The target is the pre-mRNA-splicing factor BUD31 from Saccharomyces cerevisiae.

Target sequence: MPRIKTRRSKPAPDGFEKIKPTLTDFEIQLRDAQKDKSSKLAAKSNEQLWEIMQLHHQRSRYIYTLYYKRKAISKDLYDWLIKEKYADKLLIAKWRKTGYEKLCCLRCIQKNETNNGSTCICRVPRAQLEEEARKKGTQVSFHQCVHCGCRGCASTD

Starting nanobody, numbered sequentially along the chain: QLQLVESGGGLVQAGGSMRLSCAASRNIPYLEVGWHRQAPGKQRELVAKIYFELTDYADSVKGRFTISRDNTKNTVYLQMNSLKVEDTAVYYCAALNDFTGTTYWGQGTQVTVSS

All structures and outcomes here are computed predictions, and none has been tested by experiment.

The first variant changes the nanobody's threonine 55 to lysine, at a CDR2 position with no steady target contact. Predicted binding is about the same, so the starting design remains the current lead. Lys55 finds no partner either, which probably explains the indifference.

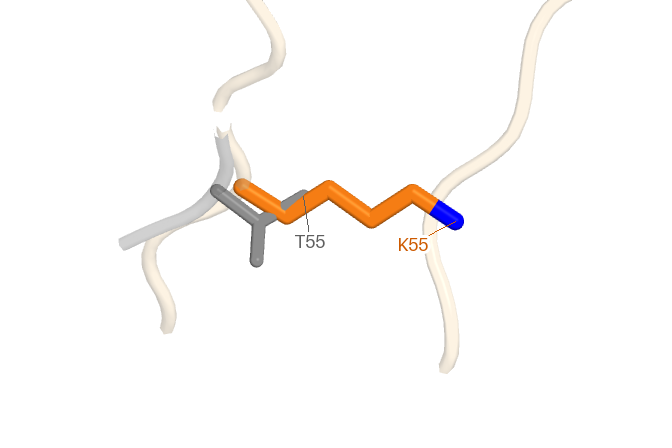
Threonine 55 to lysine, with the old side chain gray and the new one orange; target residues, blue in close-ups, are too distant to appear. The close-ups each come from a single predicted structure, whose polar contacts are dashed; the description keeps to bonds found in a majority of the models.

In CDR1, the binder's Tyr30 lies against target Phe26, Leu55 and Gln58 and hydrogen bonds to Gln29. Mutating tyrosine 30 to phenylalanine leaves predicted affinity essentially unchanged, and the mutation is not kept. Phe30 contacts all four residues, suggesting that the ring matters more than the hydroxyl.

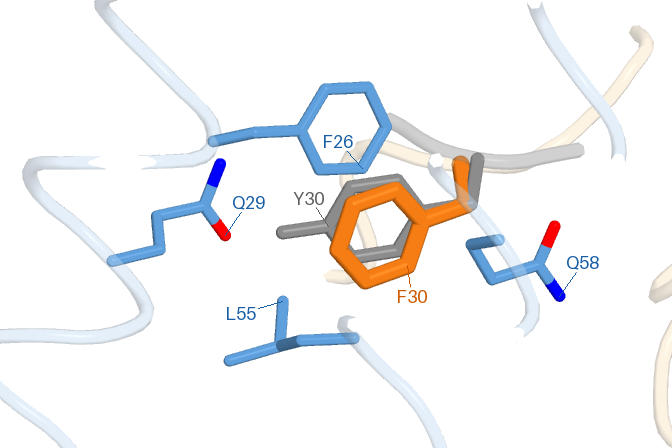
Tyrosine 30 to phenylalanine, beside target Phe26, Gln29, Leu55 and Gln58.

Threonine 100 to leucine alters a CDR3 residue that rests on target Arg151. The modelled interaction gets stronger, and this variant becomes the current lead. Leu100 only grazes Arg151, so the contacts do not explain the gain.

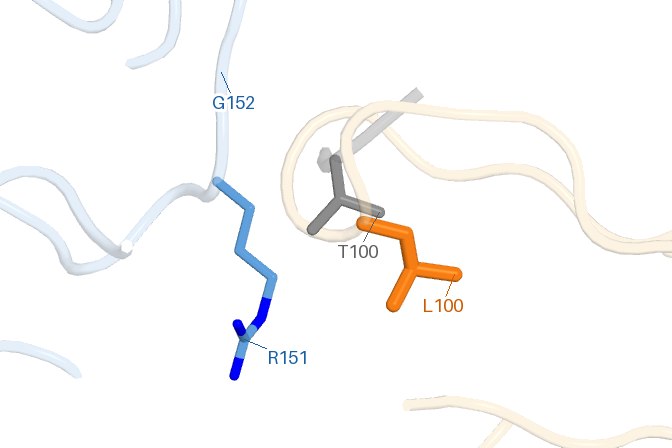
Threonine 100 to leucine, with target Arg151 and Gly152.

Its neighbour Gly101 brushes target Gly152 and Asp157. With glycine 101 to asparagine, predicted binding holds level and the lead stands. Asn101 hydrogen bonds to the backbone of target Gly152, while polar contacts elsewhere are both gained and lost, perhaps cancelling out.

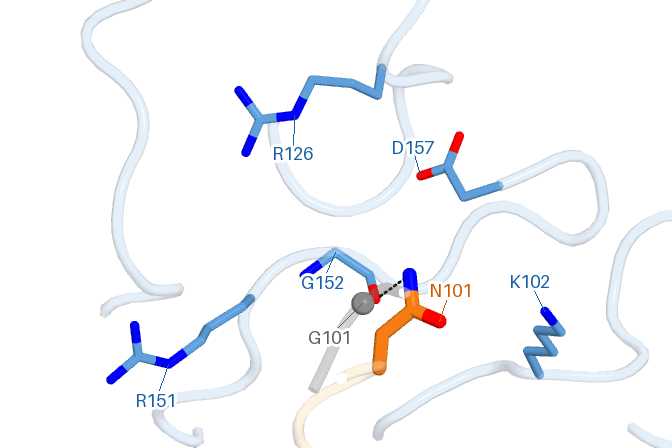
Glycine 101 to asparagine, near target Arg151, Gly152 and Asp157.

The next variant combines tyrosine 30 to phenylalanine, leucine 54 to phenylalanine and aspartate 98 to serine. In the current lead, Tyr30 touches target Gln58, Leu54 sits against target Leu66 and Arg70, and Asp98 forms a salt bridge with target Arg61. Predicted affinity increases, and all three mutations are carried forward.

Phe30 now spans target Asp25, Phe26, Gln29, Leu55 and Gln58, Phe54 extends to target Ala72, and Ser98 trades the salt bridge for a hydrogen bond to target His57. The binder's Leu100 also gains a backbone-to-backbone hydrogen bond with target Arg151. Broader aromatic coverage may help, but no single mutation can be credited.

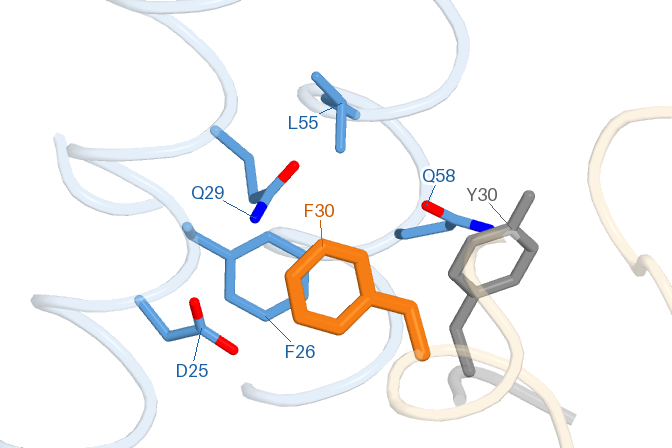
Tyrosine 30 to phenylalanine, among target Asp25, Phe26, Gln29, Leu55 and Gln58.

Within CDR3, phenylalanine 99 to histidine comes with glycine 101 to asparagine and threonine 102 to alanine. Phe99 nestles among target Met53, Gln54, His57, Cys104 and Cys148, while the other two skim target Gly152 and Arg151, respectively. The variant ties with the lead in silico and is set aside. His99 keeps those contacts except Met53, Asn101 bonds to the Gly152 backbone, and Ala102 settles against Arg151, though the binder's Ser98 loses its bond to target His57. Histidine's flat ring seems an adequate substitute.

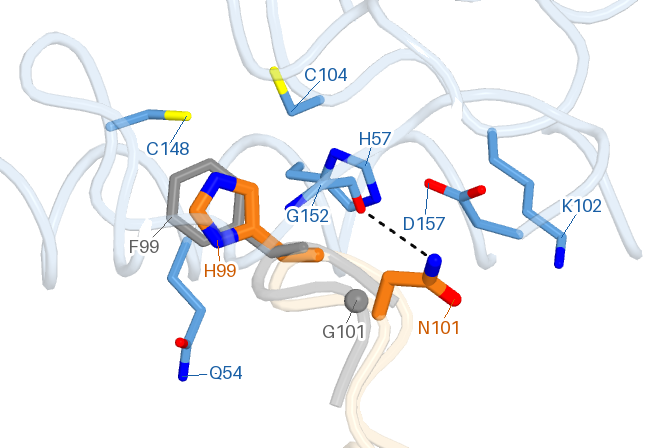
Phenylalanine 99 to histidine and glycine 101 to asparagine, with target Gln54, His57, Cys148 and Gly152.

Another variant carries phenylalanine 54 to glutamate, serine 98 to glutamine and phenylalanine 99 to valine. On the target, the old residues engage the Leu66 patch, His57 and the site around Cys148, respectively. Predicted binding is far weaker, and the lead is retained. The nanobody cannot be placed reliably, so its contacts are unknown; losing two aromatic rings is a plausible cause.

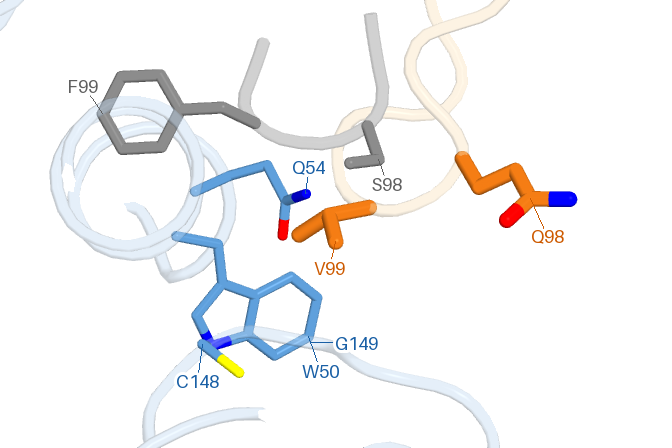
Phenylalanine 99 to valine and serine 98 to glutamine, with the old binder overlaid on the new pose near target Trp50, Gln54, Cys148 and Gly149.

In CDR2, tyrosine 51 to serine joins phenylalanine 52 to leucine and phenylalanine 54 to aspartate. Tyr51 contacts target Tyr62 and Thr65, Phe52 meets target Thr22, Phe26 and Tyr62, and Phe54 covers target Leu66, Arg70 and Ala72. This combination underperforms by a wide margin in silico and is dropped. No dependable binding geometry emerges, possibly because so much aromatic surface is removed from one loop.

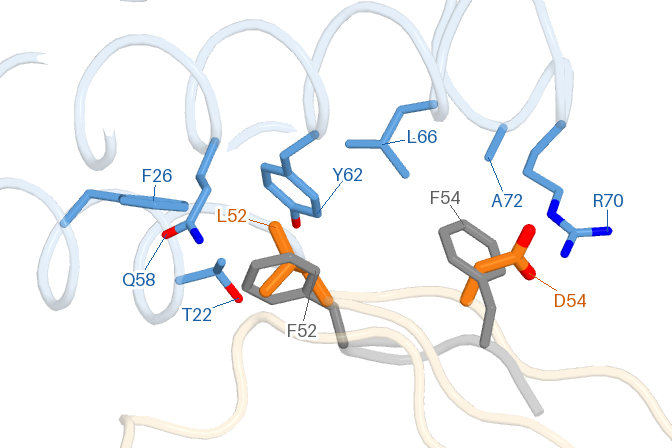
Phenylalanine 52 to leucine and phenylalanine 54 to aspartate, with target Phe26, Tyr62, Leu66 and Arg70.

Made alone, phenylalanine 52 to leucine replaces the ring that meets target Thr22, Phe26 and Tyr62. Predicted affinity decreases slightly, so Phe52 stays. Leu52 keeps Thr22 and Tyr62 but loses Phe26, probably for lack of reach. By itself, then, this mutation does not account for the preceding large loss.

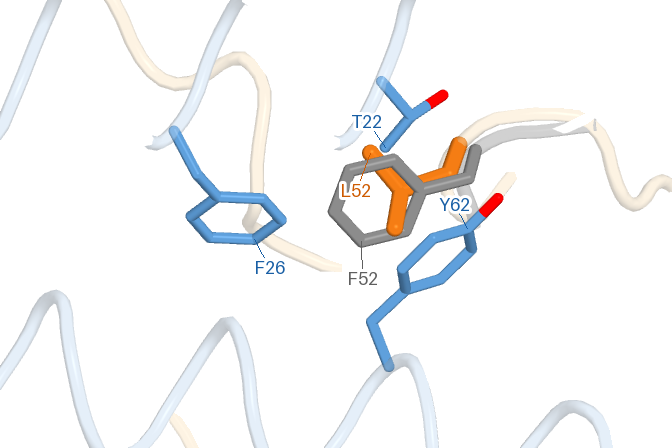
Phenylalanine 52 to leucine, beside target Thr22, Phe26 and Tyr62.

Phenylalanine 52 to serine, phenylalanine 54 to tryptophan and serine 98 to tyrosine together alter the contacts around target Phe26, Leu66 and His57. The modelled interaction gets much weaker, and the lead is unchanged. With no trustworthy pose, the cause is uncertain: the missing ring at 52 and crowding by the larger side chains are both candidates.

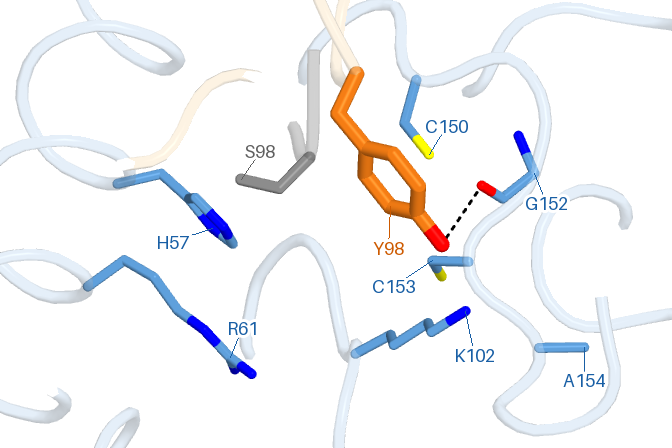
Serine 98 to tyrosine, with target His57, Arg61, Lys102 and Cys150.

Threonine 102 to alanine trims a binder residue that only brushes target Arg151. Predicted binding hardly moves, and threonine is kept. Ala102 makes the same glancing contact, suggesting that this side chain contributes little.

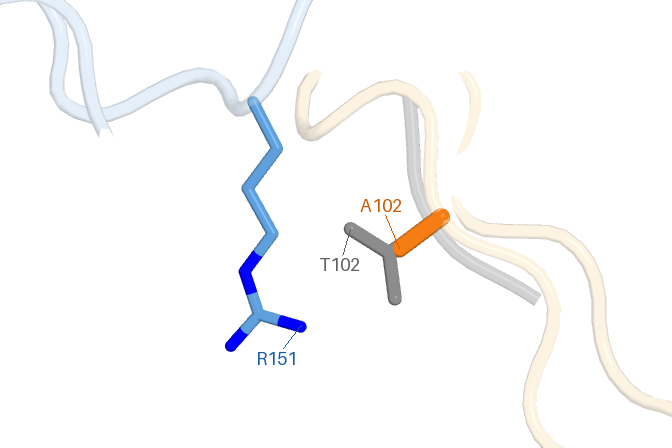
Threonine 102 to alanine, next to target Arg151.

The following variant brings together phenylalanine 52 to valine, aspartate 56 to tryptophan and phenylalanine 99 to asparagine. Asp56 forms a salt bridge with target Arg70, and the two rings occupy their sites by target Phe26 and Cys148. Predicted affinity decreases sharply, leaving the lead in place.

Val52 loses target Phe26, and Trp56 has no steady partner. Asn99 hydrogen bonds to target His57 and Gln58 but gives up Met53, Cys104 and Cys148. The new polar contacts apparently cannot make up for the combined loss of nonpolar packing and the salt bridge.

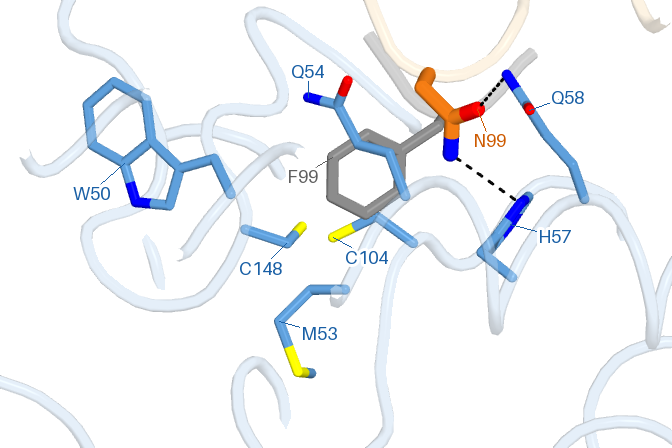
Phenylalanine 99 to asparagine, among target Met53, His57, Gln58, Cys104 and Cys148.

Phenylalanine 30 to methionine is tried with phenylalanine 54 to glutamine and serine 98 to asparagine. The old rings cover the target patches around Phe26 and Leu66, and Ser98 bonds to target His57. The variant greatly underperforms the current lead in silico and is discarded. Its placement is too uncertain to read contacts from, but flexible side chains may fill these sites less well than rigid rings.

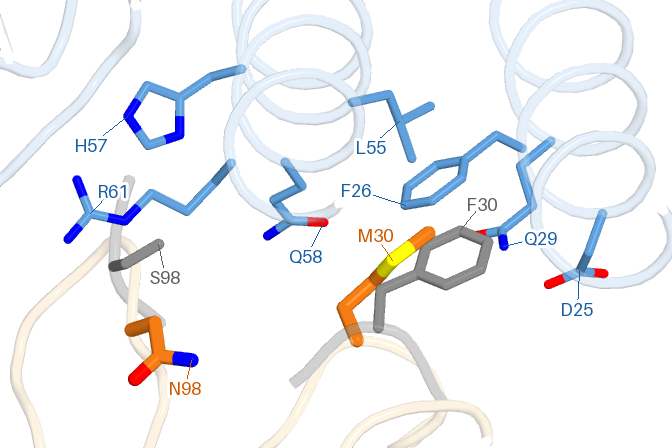
Phenylalanine 30 to methionine and serine 98 to asparagine, with target Phe26, Leu55, His57 and Arg61.

Phenylalanine 30 to tyrosine restores the hydroxyl on the ring facing target Asp25, Phe26, Gln29, Leu55 and Gln58. The modelled interaction is about as strong as before, and Phe30 stays. Tyr30 hydrogen bonds to Asp25 and keeps the other contacts, again implying that either ring serves.

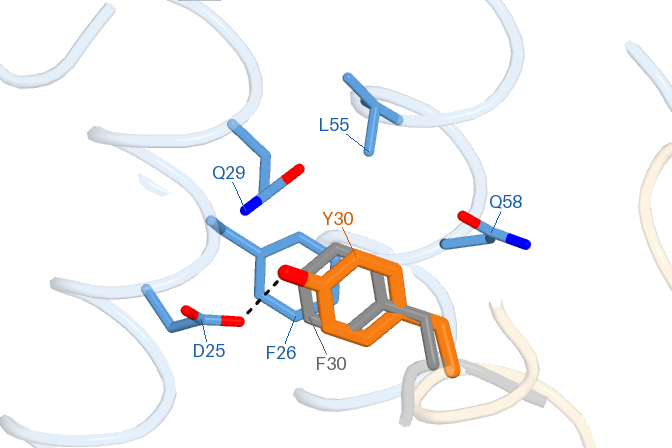
Phenylalanine 30 to tyrosine, beside target Asp25, Phe26, Gln29, Leu55 and Gln58.

Proline 29 to arginine and leucine 96 to tyrosine, both at binder positions without steady target contact, accompany phenylalanine 99 to histidine in the site by target His57 and Cys148. Predicted binding is slightly stronger, making this the current lead.

Arg29 forms a salt bridge with target Asp25, and Tyr96 just reaches target Lys102. His99 loses target Met53 and Cys104, but hydrogen bonds to the Cys148 backbone and, through its own backbone, to His57. The new charge pair is a plausible contributor, although it is not tested alone.

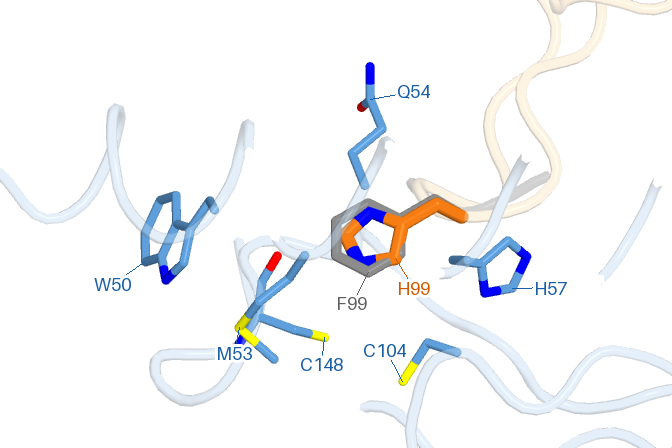
Phenylalanine 99 to histidine, with target Met53, Gln54, His57, Cys104 and Cys148.

Next come arginine 29 to lysine, phenylalanine 52 to proline and histidine 99 to phenylalanine, affecting the salt bridge to target Asp25 and the ring contacts at target Phe26 and Cys148. The modelled interaction gets weaker, and none is adopted. Lys29 touches Asp25 without a salt bridge, Pro52 loses Phe26, and Phe99 regains target Met53 and Cys104. The losses at 29 and 52 are the likelier causes, and proline may also distort CDR2.

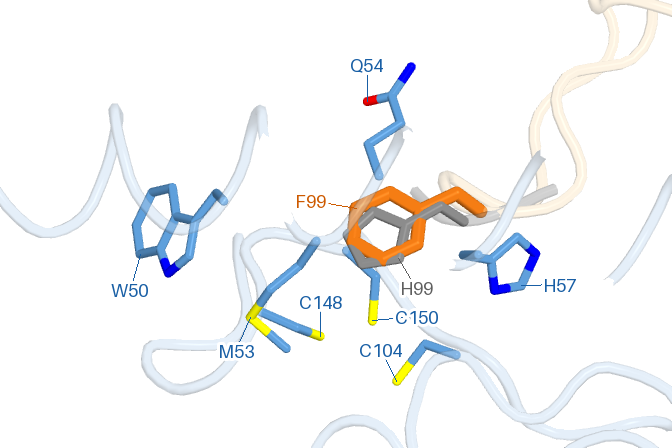
Histidine 99 to phenylalanine, near target Met53, His57, Cys104, Cys148 and Cys150.

On its own, histidine 99 to phenylalanine removes the side chain that bonds to the backbone of target Cys148. Predicted affinity is about equal, so His99 remains. Phe99 adds contact with target Met53 and Cys104, apparently an even trade. This supports attributing the previous decline to the other two mutations, and suggests that histidine alone does not explain the earlier slight gain.

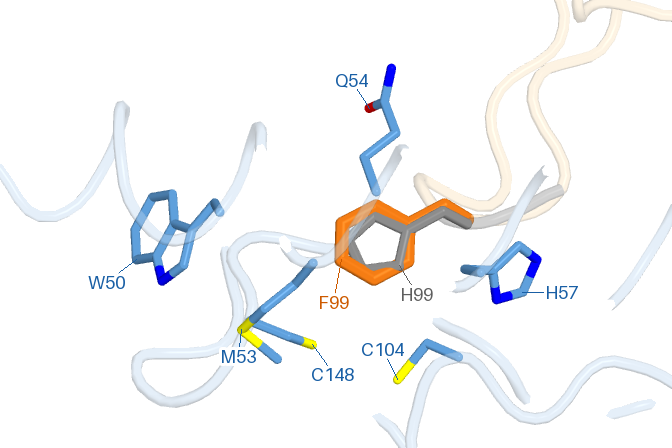
Histidine 99 to phenylalanine, among target Met53, Gln54, His57, Cys104 and Cys148.

Glycine 101 to asparagine returns on the current lead, where Gly101 lightly touches target Gly152. There is no clear change in predicted binding, and glycine is kept. Asn101 again bonds to the Gly152 backbone, while the binder's Asn27 gains a bond to target Gln29 and Ser98 loses its backbone bond to target His57. The added bonds may do little more than replace bonds to water.

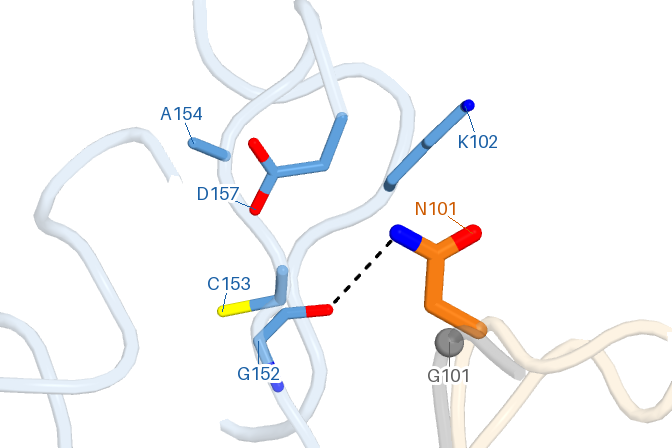
Glycine 101 to asparagine, with target Lys102, Gly152 and Asp157.

Phenylalanine 30 to tyrosine, histidine 99 to phenylalanine and glycine 101 to asparagine are then combined, at positions facing target Asp25, Cys148 and Gly152, respectively. The variant matches the lead in silico and does not replace it. Tyr30 bonds to Asp25, Phe99 reaches target Met53 and Cys104, and Asn101 bonds to the Gly152 backbone. Elsewhere, a hydrogen bond to target Arg151 appears as others to Gln54 and His57 disappear. These individually neutral mutations seem to offer nothing extra together.

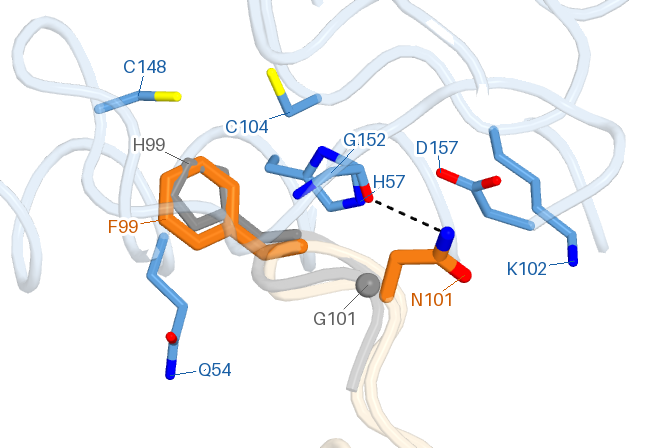
Histidine 99 to phenylalanine and glycine 101 to asparagine, near target His57, Cys104, Cys148 and Gly152.

The best design overall differs from the start in carrying Arg29, Phe30, Phe54, Tyr96, Ser98, His99 and Leu100. Its predicted binding is far stronger than that of the starting nanobody, and its interface is modelled with confidence.

Final nanobody: QLQLVESGGGLVQAGGSMRLSCAASRNIRFLEVGWHRQAPGKQRELVAKIYFEFTDYADSVKGRFTISRDNTKNTVYLQMNSLKVEDTAVYYCAAYNSHLGTTYWGQGTQVTVSS

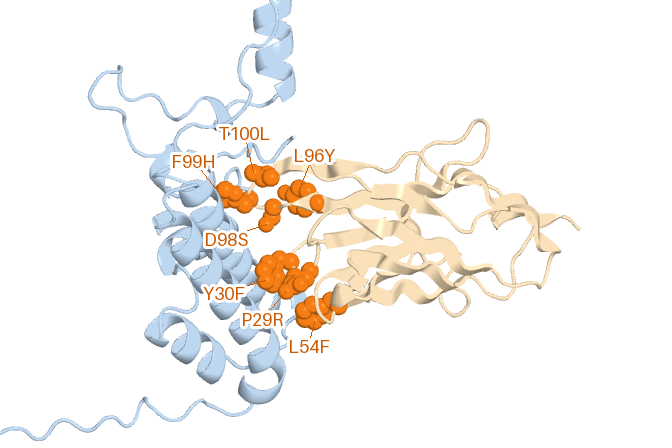
The final complex, with the target pale blue, the binder pale orange and side chains that differ from the start as orange spheres.

Against BUD31, the predictions favor aromatic rings laid across the target's helices. Binder position 30 takes phenylalanine or tyrosine against target Phe26 and Leu55. Phe52 reaches target Phe26 where leucine, valine and proline fall short. Tyr51 lies on target Tyr62 and Thr65, and Phe54 on target Leu66, Arg70 and Ala72, though the evidence for these two comes only from combined mutations. Position 99 accepts histidine or phenylalanine beside target His57 and Cys148.

Around these rings, the favored design pairs Arg29 with target Asp25 and Asp56 with target Arg70, and places a small serine at 98 by target His57. Leucine is preferred to threonine at 100, for reasons the contacts leave open. The mutations tried at binder positions 55, 101 and 102 bring no predicted benefit, even when they add a hydrogen bond. Above all, the predictions argue against replacing interface rings with small, polar or charged residues while also changing other contact positions, a pattern shared by every large loss.